Tuning a nanobody against a bacterial DUF1905 protein

The target is a bacterial DUF1905 domain-containing protein. Its binding site consists mainly of strands rich in aromatic side chains, together with several loop residues.

Target sequence: MRFEFTAPLWEWSARAEWFFVTVPDEASADIREIPRPPRGFGSVRVSVRVGGSSWTTSIFPDSTVGCYVLPIKKAVRVAEGLAEGGEVAVSLTVLDL

Starting nanobody (VHH) sequence: QLQLVETGGGLVKPGGSLRLSCVVSGFTSDFLLAAWVRQAPGKELEWVSDIFLISNSIYYADSVKGRFTISTDNAKNTLYLQMSSLKPEDTAVYYCARFDYDDEGESEYWGQGTQVTVSS

Predicted complex (target, then binder):
């Protein structure tokens, strides 16, 4: 199951160098409905592509807005020249189906 | 090397109370998400409660809402679960878990678990 979206990169105000994108409402709702093994803490394992970078990580549910947040590691931010407030084109594939 | 150790489990009568503690030791960072997860005999893992630091959100499973309270003491690197009005259905091994932000995006840590038994 593959999702493509664009979202702004944000740095969390309480922690320098903690950067995320928010998975949009529609994609988040669709991901939440995917049948998968009922294991873990509500996080979802994903494969991510941004520009020429690909990696595996988890996305985490933010219960206040009903969306997942995706951590963007430093190596990817540097390799792709990502900056806070910039739009990030994300291709996201849910793993462990 | 980060380690999580749960304490505070035990045997208690229905209607009783327990407070679980999860002490984090070793090299410590701040958590992205900290959680209590339980497994009753013969059952799947159940996500009981969590704190998501970014939004400062607290989640409770419907089965425990109003009876359980999650909290942290960052000065002592400790996560708590205050349990009251305990029911036999709450009998389980309770694990603490953390997702910490690092250069790899996130790292996942689990404790060994503490047994809670609610019985007459």
């Amino acid at each position: 199951m593959r999702f493509e979206f664009t979202a702004p990169l944000w740095e969390w105000s309480a922690r320098a160098e903690w950067f995320f994108v928010t998975v949009p409402d529609e994609a988040s709702a669709d991901i939440r409905e995917i049948p998968r093994p009922p294991r873990g803490f509500g996080s979802v394992r994903v494969s991510v592509r941004v520009g020429g970078s690909s990696w595996t990580t988890s996305i985490f549910p933010d219960s206040t807005v009903g969306c997942y947040v995706l951590p963007i590691k430093k190596a990817v931010r540097v390799a792709e020249g990502l900056a806070e407030g910039g739009e990030v084109a994300v291709s996201l594939t849910v793993l462990d189906l | 090397q980060l380690q999580l150790v749960e304490t505070g489990g035990g045997l208690v009568k229905p209607g009783g109370s327990l407070r679980l503690s999860c002490v984090v030791s070793g090299f410590t960072s701040d958590f992205l998400l900290a959680a209590w997860v339980r497994q009753a005999p013969g059952k799947e893992l159940e996500w009981v409660s969590d704190i998501f630091l970014i939004s400062n959100s607290i989640y409770y499973a419907d089965s425990v809402k109003g009876r359980f309270t999650i909290s942290t003491d960052n000065a002592k690197n400790t996560l708590y679960l205050q349990m009251s009005s305990l029911k036999p259905e709450d009998t389980a091994v309770y694990y603490c878990a953390r997702f910490d932000y690092d250069d790899e995006g996130e790292s996942e840590y689990w404790g060994q678990g503490t047994q809670v038994t609610v019985s007459s």

All structures and binding effects here are predicted by computation, not measured in a laboratory. Residues are numbered sequentially along each chain, without an antibody scheme. Each design makes one or two swaps in the working design, the best binder so far, whose recognition loops are CDR1, CDR2 and CDR3.

1. Does p.Ile58Thr in CDR2 favour binding or disfavour it? Neither, the prediction suggests. Isoleucine makes no steady contact with the target, and nor does the smaller, more polar threonine, which probably explains the indifference. The starting nanobody remains the working design.

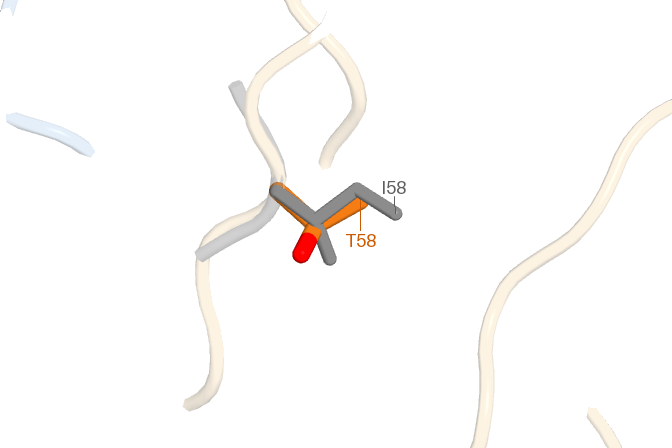
The p.Ile58Thr swap, with the old binder laid onto the new pose, shows the old side chain in gray and the new in orange; target residues, blue in close-ups, are too distant to appear. In every panel, a dashed line is a polar contact in that particular model; a bond that most other predictions lack is treated as absent in the text.

2. Could p.Ser55Lys + p.Tyr101Ile boost binding? No, predicted binding drops. In CDR2, Ser55 hydrogen-bonds to target Asp62. In CDR3, Tyr101 lies against target Trp18, Phe20 and Pro71 and hydrogen-bonds to the target backbone at Phe19 and Ile72. Isoleucine has neither ring nor hydroxyl, but the variant cannot be placed reliably, and neither swap can be blamed alone. Both are dropped.

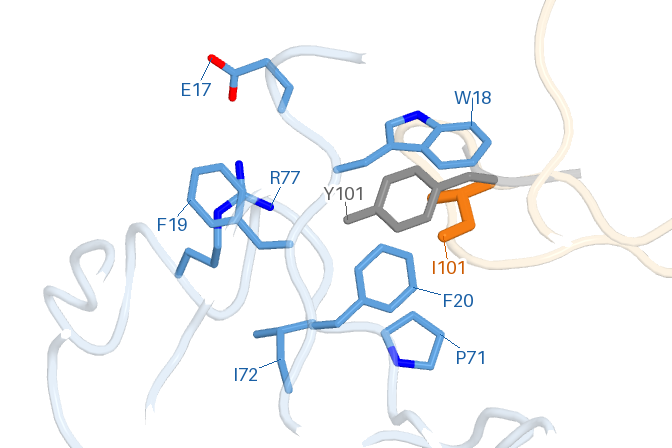
The p.Tyr101Ile swap is shown with target residues including Trp18, Phe20 and Pro71.

3. How does predicted affinity change with p.Tyr101Met? It holds steady. Methionine keeps the contacts with target Trp18 and Pro71 while losing Phe20 and the backbone hydrogen bonds, and binder Trp47 picks up target Arg39. A flexible hydrophobic chain seems an adequate substitute here, but with no gain, Tyr101 stays.

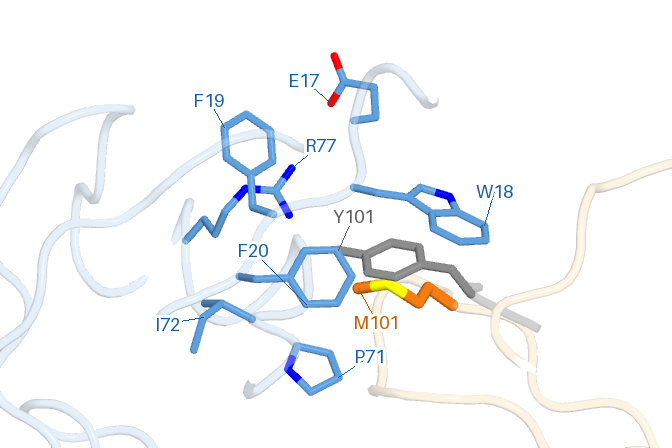
The p.Tyr101Met swap appears among target residues including Trp18, Phe19, Phe20, Pro71 and Ile72.

4. Which word fits binding after p.Asp30Gln + p.Ser57Thr: stronger or weaker? Weaker, as modelled. Asp30 in CDR1 forms a salt bridge with target Arg15, while Ser57 in CDR2 only grazes target Asp62, Ser63 and Thr64. Glutamine removes a charge and threonine adds a branch, but without a trustworthy structure the cause stays open. Neither is kept.

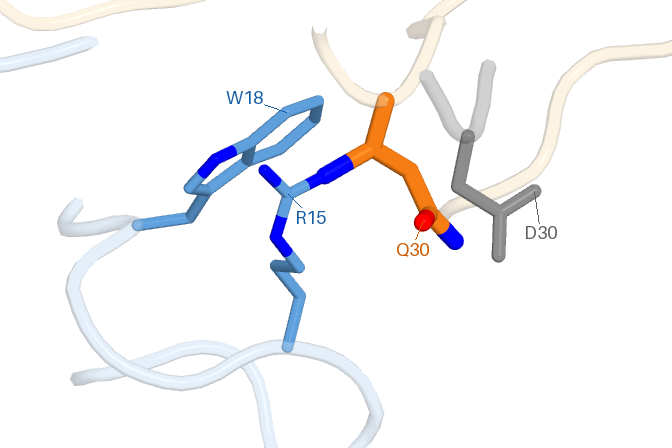
The p.Asp30Gln swap is shown beside target Arg15 and Trp18.

5. Is binding better after p.Glu108Val, or not? It is predicted to be worse. Glu108 in CDR3 rests against target Phe41, a loop residue. Valine is shorter and uncharged, but this variant finds no dependable placement, so contacts cannot explain the loss. The working design is unchanged.

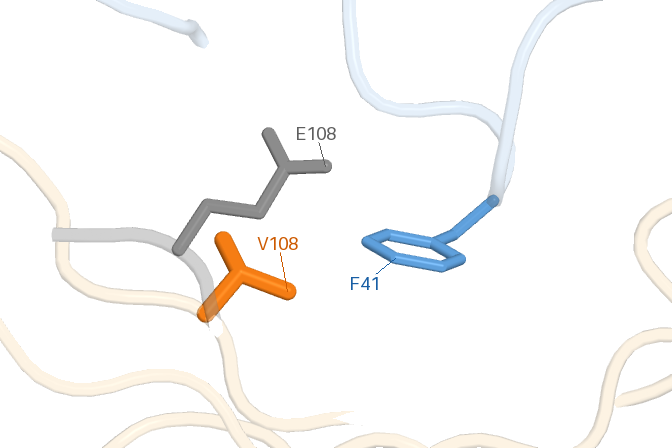
The p.Glu108Val swap is shown with target Phe41.

6. Does p.Leu33Met + p.Phe52Leu weaken or strengthen binding? It strengthens predicted binding. In CDR1, Leu33 has no steady partner, whereas Met33 reaches target Phe60. In CDR2, Phe52 touches target Phe60, Asp62 and Val69, while Leu52 keeps only Phe60. Binder Ser55 also loses its hydrogen bond to target Asp62. The two aliphatic chains may fit better around the target ring, though their contributions cannot be separated. Both enter the working design.

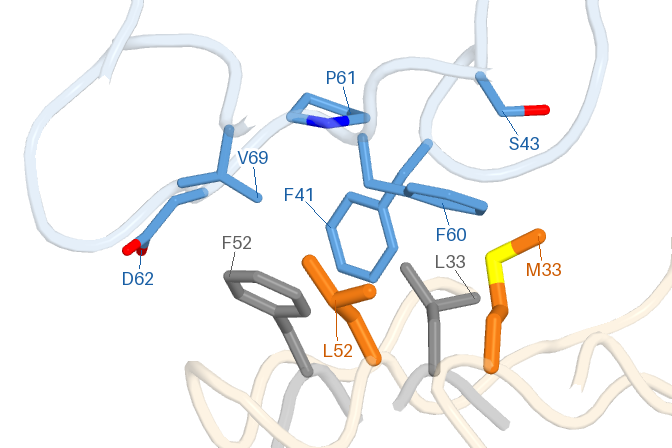
The p.Leu33Met + p.Phe52Leu swaps appear with target residues including Phe41, Phe60, Asp62 and Val69.

7. Does p.Asp30Asn + p.Ile54Pro favour binding or disfavour it? The prediction disfavours it. Binder Asp30 pairs with target Arg15 and touches Trp18, while Ile54 in CDR2 nestles against target Trp10, Trp12 and Phe20. Asparagine removes the charge, and proline shortens the side chain and constrains the backbone. No reliable complex emerges to show which matters, and both are discarded.

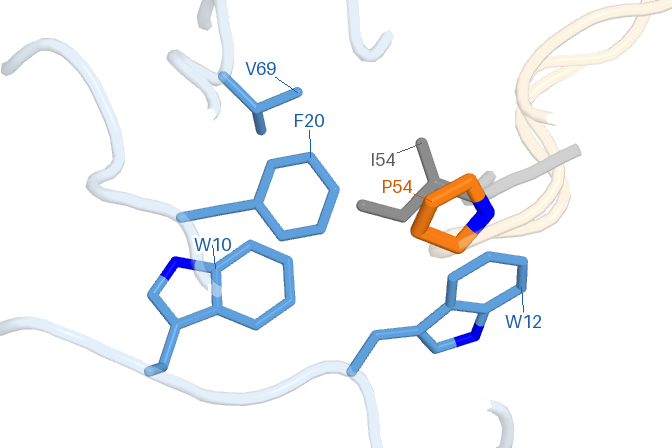
The p.Ile54Pro swap is shown with target Trp10, Trp12, Phe20 and Val69.

8. Could p.Phe31Met + p.Tyr59Asn tighten the binder's hold? No, it is expected to loosen it. Position 31 in CDR1 only skims the target with either residue. In CDR2, Tyr59 lies against target Gly40 and Phe41, whereas Asn59 hydrogen-bonds to target Ser63. Other hydrogen bonds appear, but binder Asp30 and Leu53 lose contact with target Trp18 and Trp12, respectively. The new polar contacts may not repay the lost packing, and neither swap is kept.

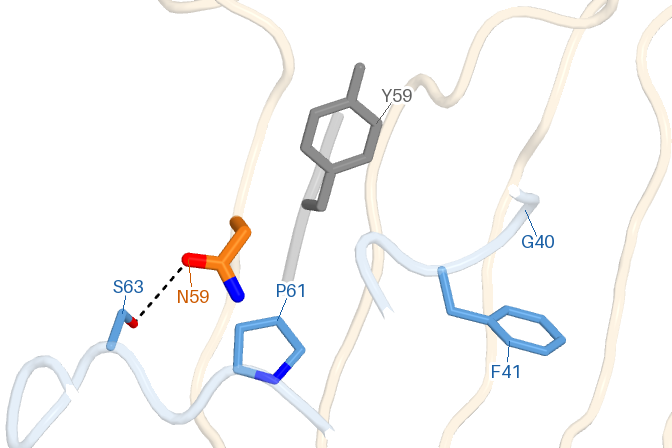
The p.Tyr59Asn swap appears with target Gly40, Phe41, Pro61 and Ser63.

9. What happens to predicted affinity with p.Gly105Glu? It falls. Gly105 in CDR3 brushes target Lys73, so an acidic side chain might look attractive, yet the variant has no convincing placement. Perhaps the loop needs glycine's small size or backbone freedom. Gly105 stays.

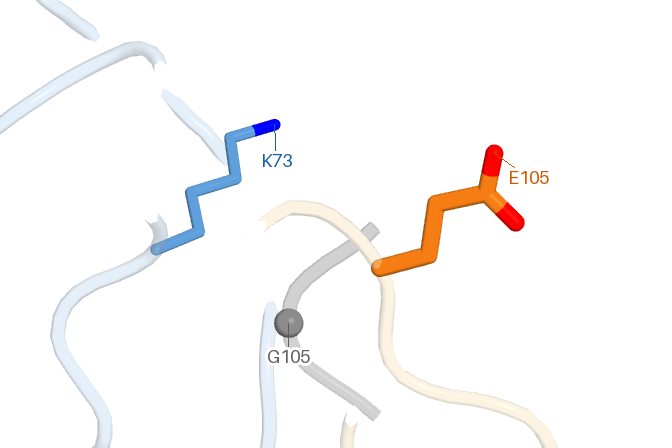
The p.Gly105Glu variant is laid onto the earlier design's pose, beside target Lys73.

10. Is binding stronger or weaker with p.Ile54Leu? Neither; it is computed to be about equal. Leucine meets the same target residues as isoleucine: Trp10, Trp12 and Phe20. This aromatic cluster apparently accepts either branching pattern in a hydrophobic chain of this size. The working design keeps Ile54.

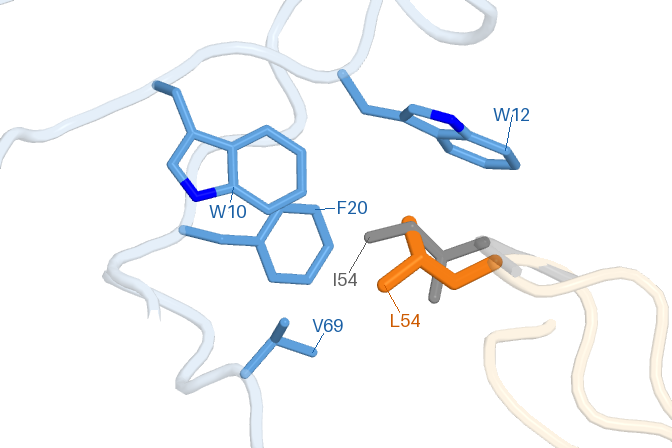
The p.Ile54Leu swap is shown with target Trp10, Trp12, Phe20 and Val69.

11. Is binding better after p.Asp30Asn + p.Leu52Phe, or not? It is modelled as worse. Binder Asp30 has its salt bridge to target Arg15, and binder Leu52 sits against target Phe60, but the new contacts cannot be assigned with confidence. Restoring phenylalanine could crowd binder Met33, although the lost charge could also matter. Both swaps are dropped.

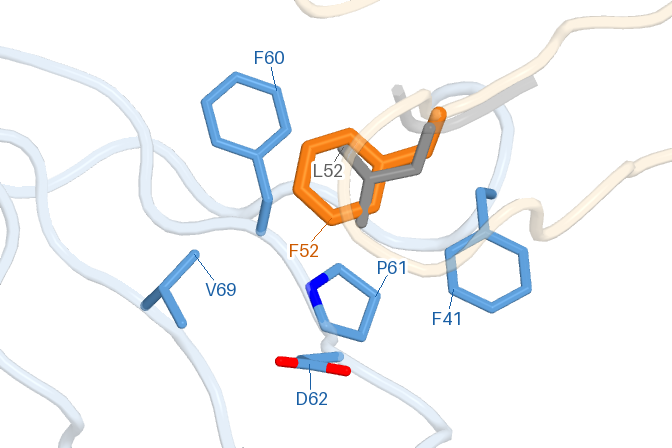
The p.Leu52Phe swap appears with target residues including Phe60, Asp62 and Val69.

12. Does p.Phe99Leu weaken or strengthen binding? It strengthens it, by prediction. Phe99 in CDR3 touches only target Phe60 at this stage, while Leu99 touches both Phe41 and Phe60. The binder shifts: its Ser55 and Ser57 engage target Asp62, and its Glu108 meets target Phe41, while its Tyr101 lets go of target Trp18, Phe19 and Phe20. The smaller side chain may allow better seating overall. Leu99 is carried forward.

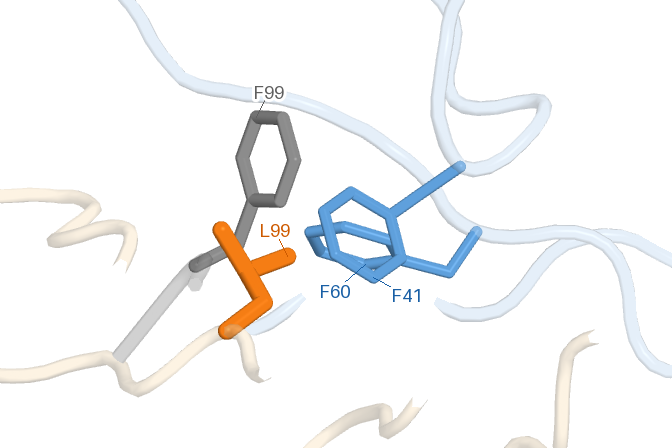
The p.Phe99Leu swap is shown with target Phe41 and Phe60.

13. Does p.Asp102Thr + p.Glu108Val favour binding or disfavour it? The prediction favours it. In CDR3, position 102 has no steady contact before or after, and Val108 rests on target Phe41 as glutamate does. Valine's nonpolar surface could suit that ring, but the same swap loses in design 5, so any benefit seems to depend on Thr102 or the intervening swaps. Both join the working design.

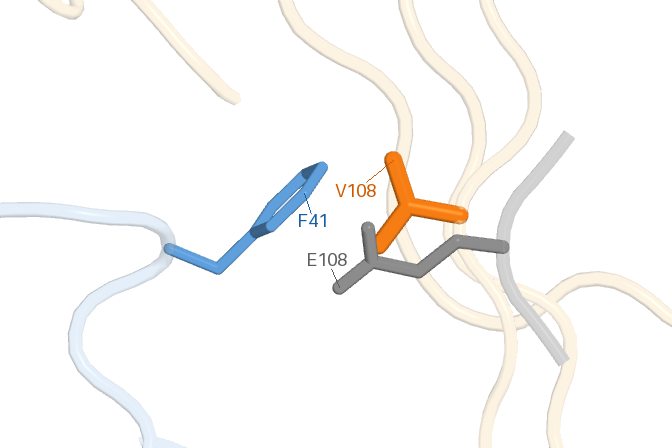
The p.Glu108Val swap appears beside target Phe41.

14. Could p.Asp30Pro + p.Asp100Leu boost binding? Yes, it is expected to. Binder Asp30 by now only grazes target Trp18, whereas Pro30 leans on target Arg15. Position 100 in CDR3 has no steady partner either way. Binder Glu106 gains a hydrogen bond to the backbone of target Ser58, while binder Ile54 and Tyr101 lose target Trp10 and Thr57, respectively. A stiffer CDR1 or the removal of unpaired charges may help. Both swaps are kept.

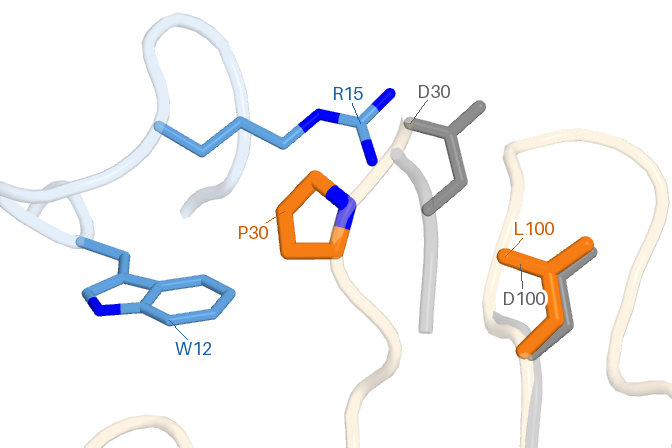
The p.Asp30Pro + p.Asp100Leu swaps are shown with target Trp12 and Arg15, the old binder laid onto the new pose.

15. How does predicted affinity respond to p.Ala34Ser? It rises. Both residues make only glancing contact with target Phe41 from CDR1. The gains lie elsewhere: framework Trp47 settles against target Arg39 and hydrogen-bonds to its backbone, and binder Leu53 reaches target Trp18. The added hydroxyl probably acts indirectly, and Ser34 is carried forward.

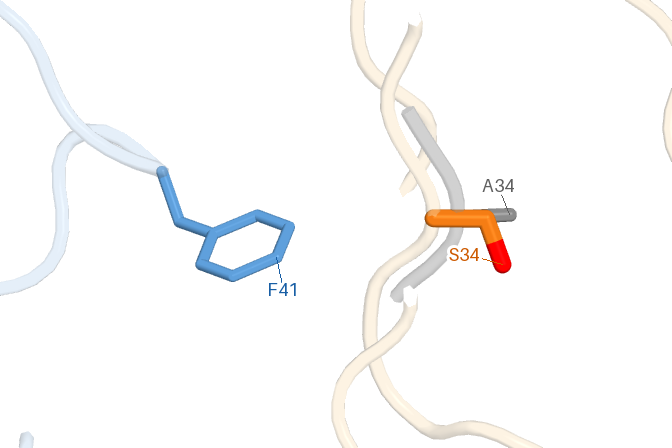
The p.Ala34Ser swap is shown with target Phe41.

16. Which describes binding with p.Ser55Gln: stronger or weaker? Weaker, as computed. Serine's hydrogen bond to target Asp62 gives way to glutamine packing against target Trp10 and Asp62. Some contacts appear elsewhere, but binder Trp47 and Asp50 both lose target Arg39, which costs a salt bridge. The longer chain may nudge the binder off that loop. Ser55 stays.

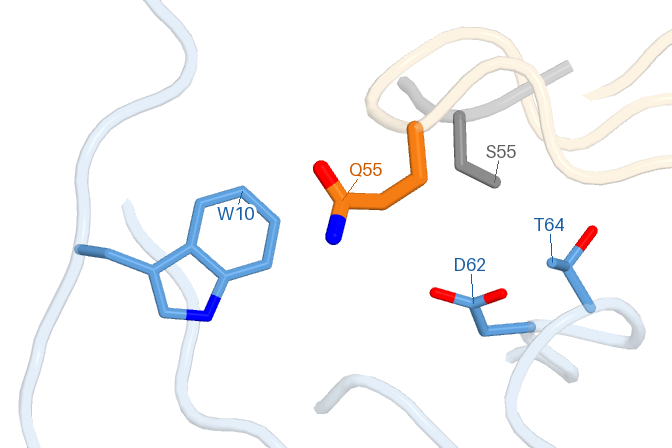
The p.Ser55Gln swap appears with target Trp10, Asp62 and Thr64.

17. Is binding better after p.Leu53Trp + p.Val108Ile, or not? The prediction is worse. Position 53 in CDR2 still touches target Trp12 and Trp18, and position 108 still touches target Phe41. Both side chains grow without finding new partners, so crowding is possible, but the contacts do not settle it. Neither swap is kept.

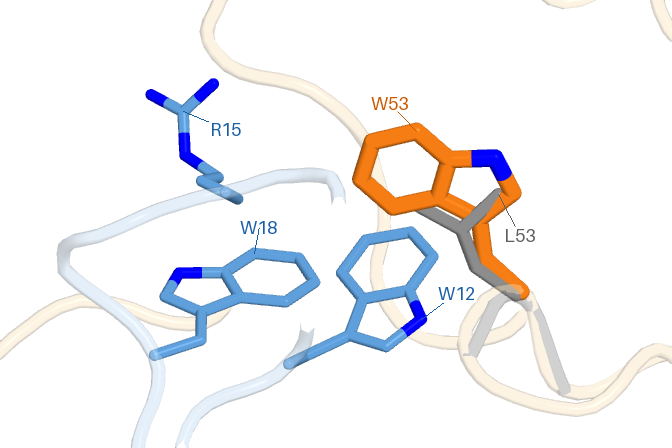
The p.Leu53Trp swap is shown with target Trp12, Arg15 and Trp18.

18. Does p.Pro30Leu weaken or strengthen binding? Neither; predicted binding is steady. Binder Pro30 now lies against target Trp18, and leucine adds target Trp12. The extra contact may merely offset the loss of proline's rigidity. Pro30 remains.

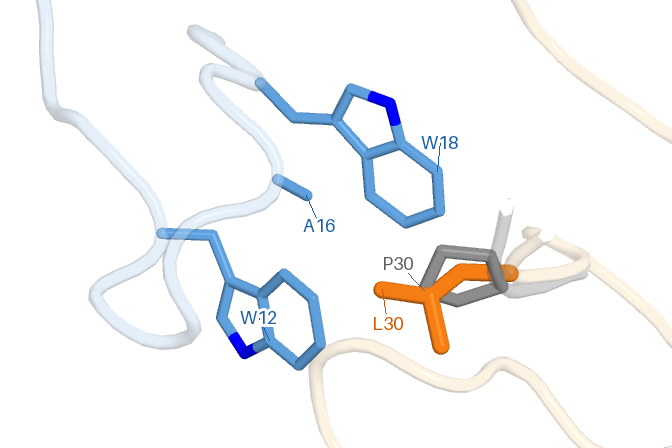
The p.Pro30Leu swap appears with target Trp12, Ala16 and Trp18.

19. Does p.Pro30Asn + p.Ile54Pro favour binding or disfavour it? It disfavours it, as modelled. Asn30 keeps target Trp18 and hydrogen-bonds to target Arg15. Pro54 trades target Trp18 for Trp10 and loses the hydrogen bond between the Ile54 backbone and target Trp12. Binder Leu53 and Tyr101 also lose target Trp18. Proline may distort CDR2, but as in design 7 it arrives with Asn30, so the blame is uncertain. Both are discarded.

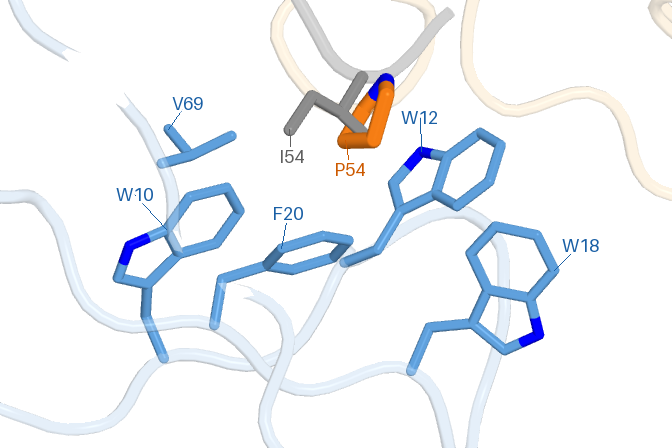
The p.Ile54Pro swap is shown with target Trp10, Trp12, Trp18, Phe20 and Val69.

The best overall is design 15, which carries p.Asp30Pro + p.Leu33Met + p.Ala34Ser + p.Phe52Leu + p.Phe99Leu + p.Asp100Leu + p.Asp102Thr + p.Glu108Val. It is predicted to bind far better than the starting nanobody, and its interface is modelled with confidence.

Final sequence: QLQLVETGGGLVKPGGSLRLSCVVSGFTSPFLMSAWVRQAPGKELEWVSDILLISNSIYYADSVKGRFTISTDNAKNTLYLQMSSLKPEDTAVYYCARLLYTDEGESVYWGQGTQVTVSS

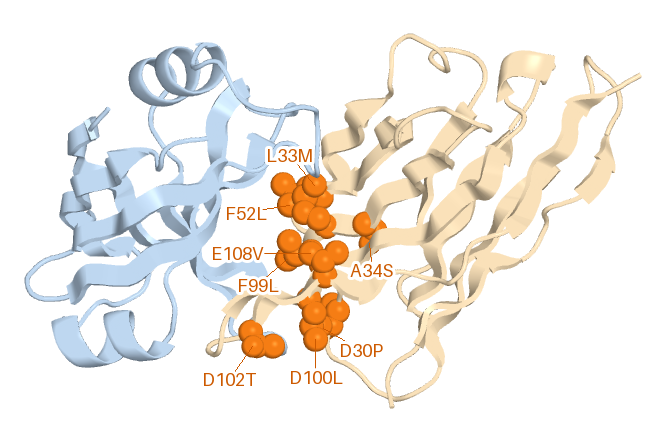
The whole final complex shows the target in pale blue and the binder in pale orange, with side chains that differ from the start as orange spheres.

The predictions favour a binder that covers this target's aromatic residues mostly with medium-sized hydrophobic side chains. Binder Met33 and Leu99 each span target Phe41 and Phe60, supported by binder Leu32, Ala35, Trp47 and Val108. Binder Pro30, Leu53, Ile54 and Tyr101 cover the patch formed by target Trp12, Trp18, Phe20 and Pro71. Leucine at 30 or 54 and methionine at 101 are tolerated where tried, and serine at 34 seems to help indirectly.

Around this core, the favoured design uses matched polar groups. Binder Asp50 and Glu106 form salt bridges with target Arg39 and Arg45, respectively. The short binder serines at 55 and 57 hydrogen-bond to target Asp62 and Ser63, and binder Asp103 bonds to the backbone of target Lys74.

The predictions argue against glutamate at binder position 105 and a long side chain at 55. Less certainly, because the evidence comes from paired swaps, they discourage asparagine or glutamine at 30, large rings at 52 or 53, proline at 54 and giving up Tyr59. Valine at 108 is favoured only in the company of other changes, so each swap is best judged within the design that carries it.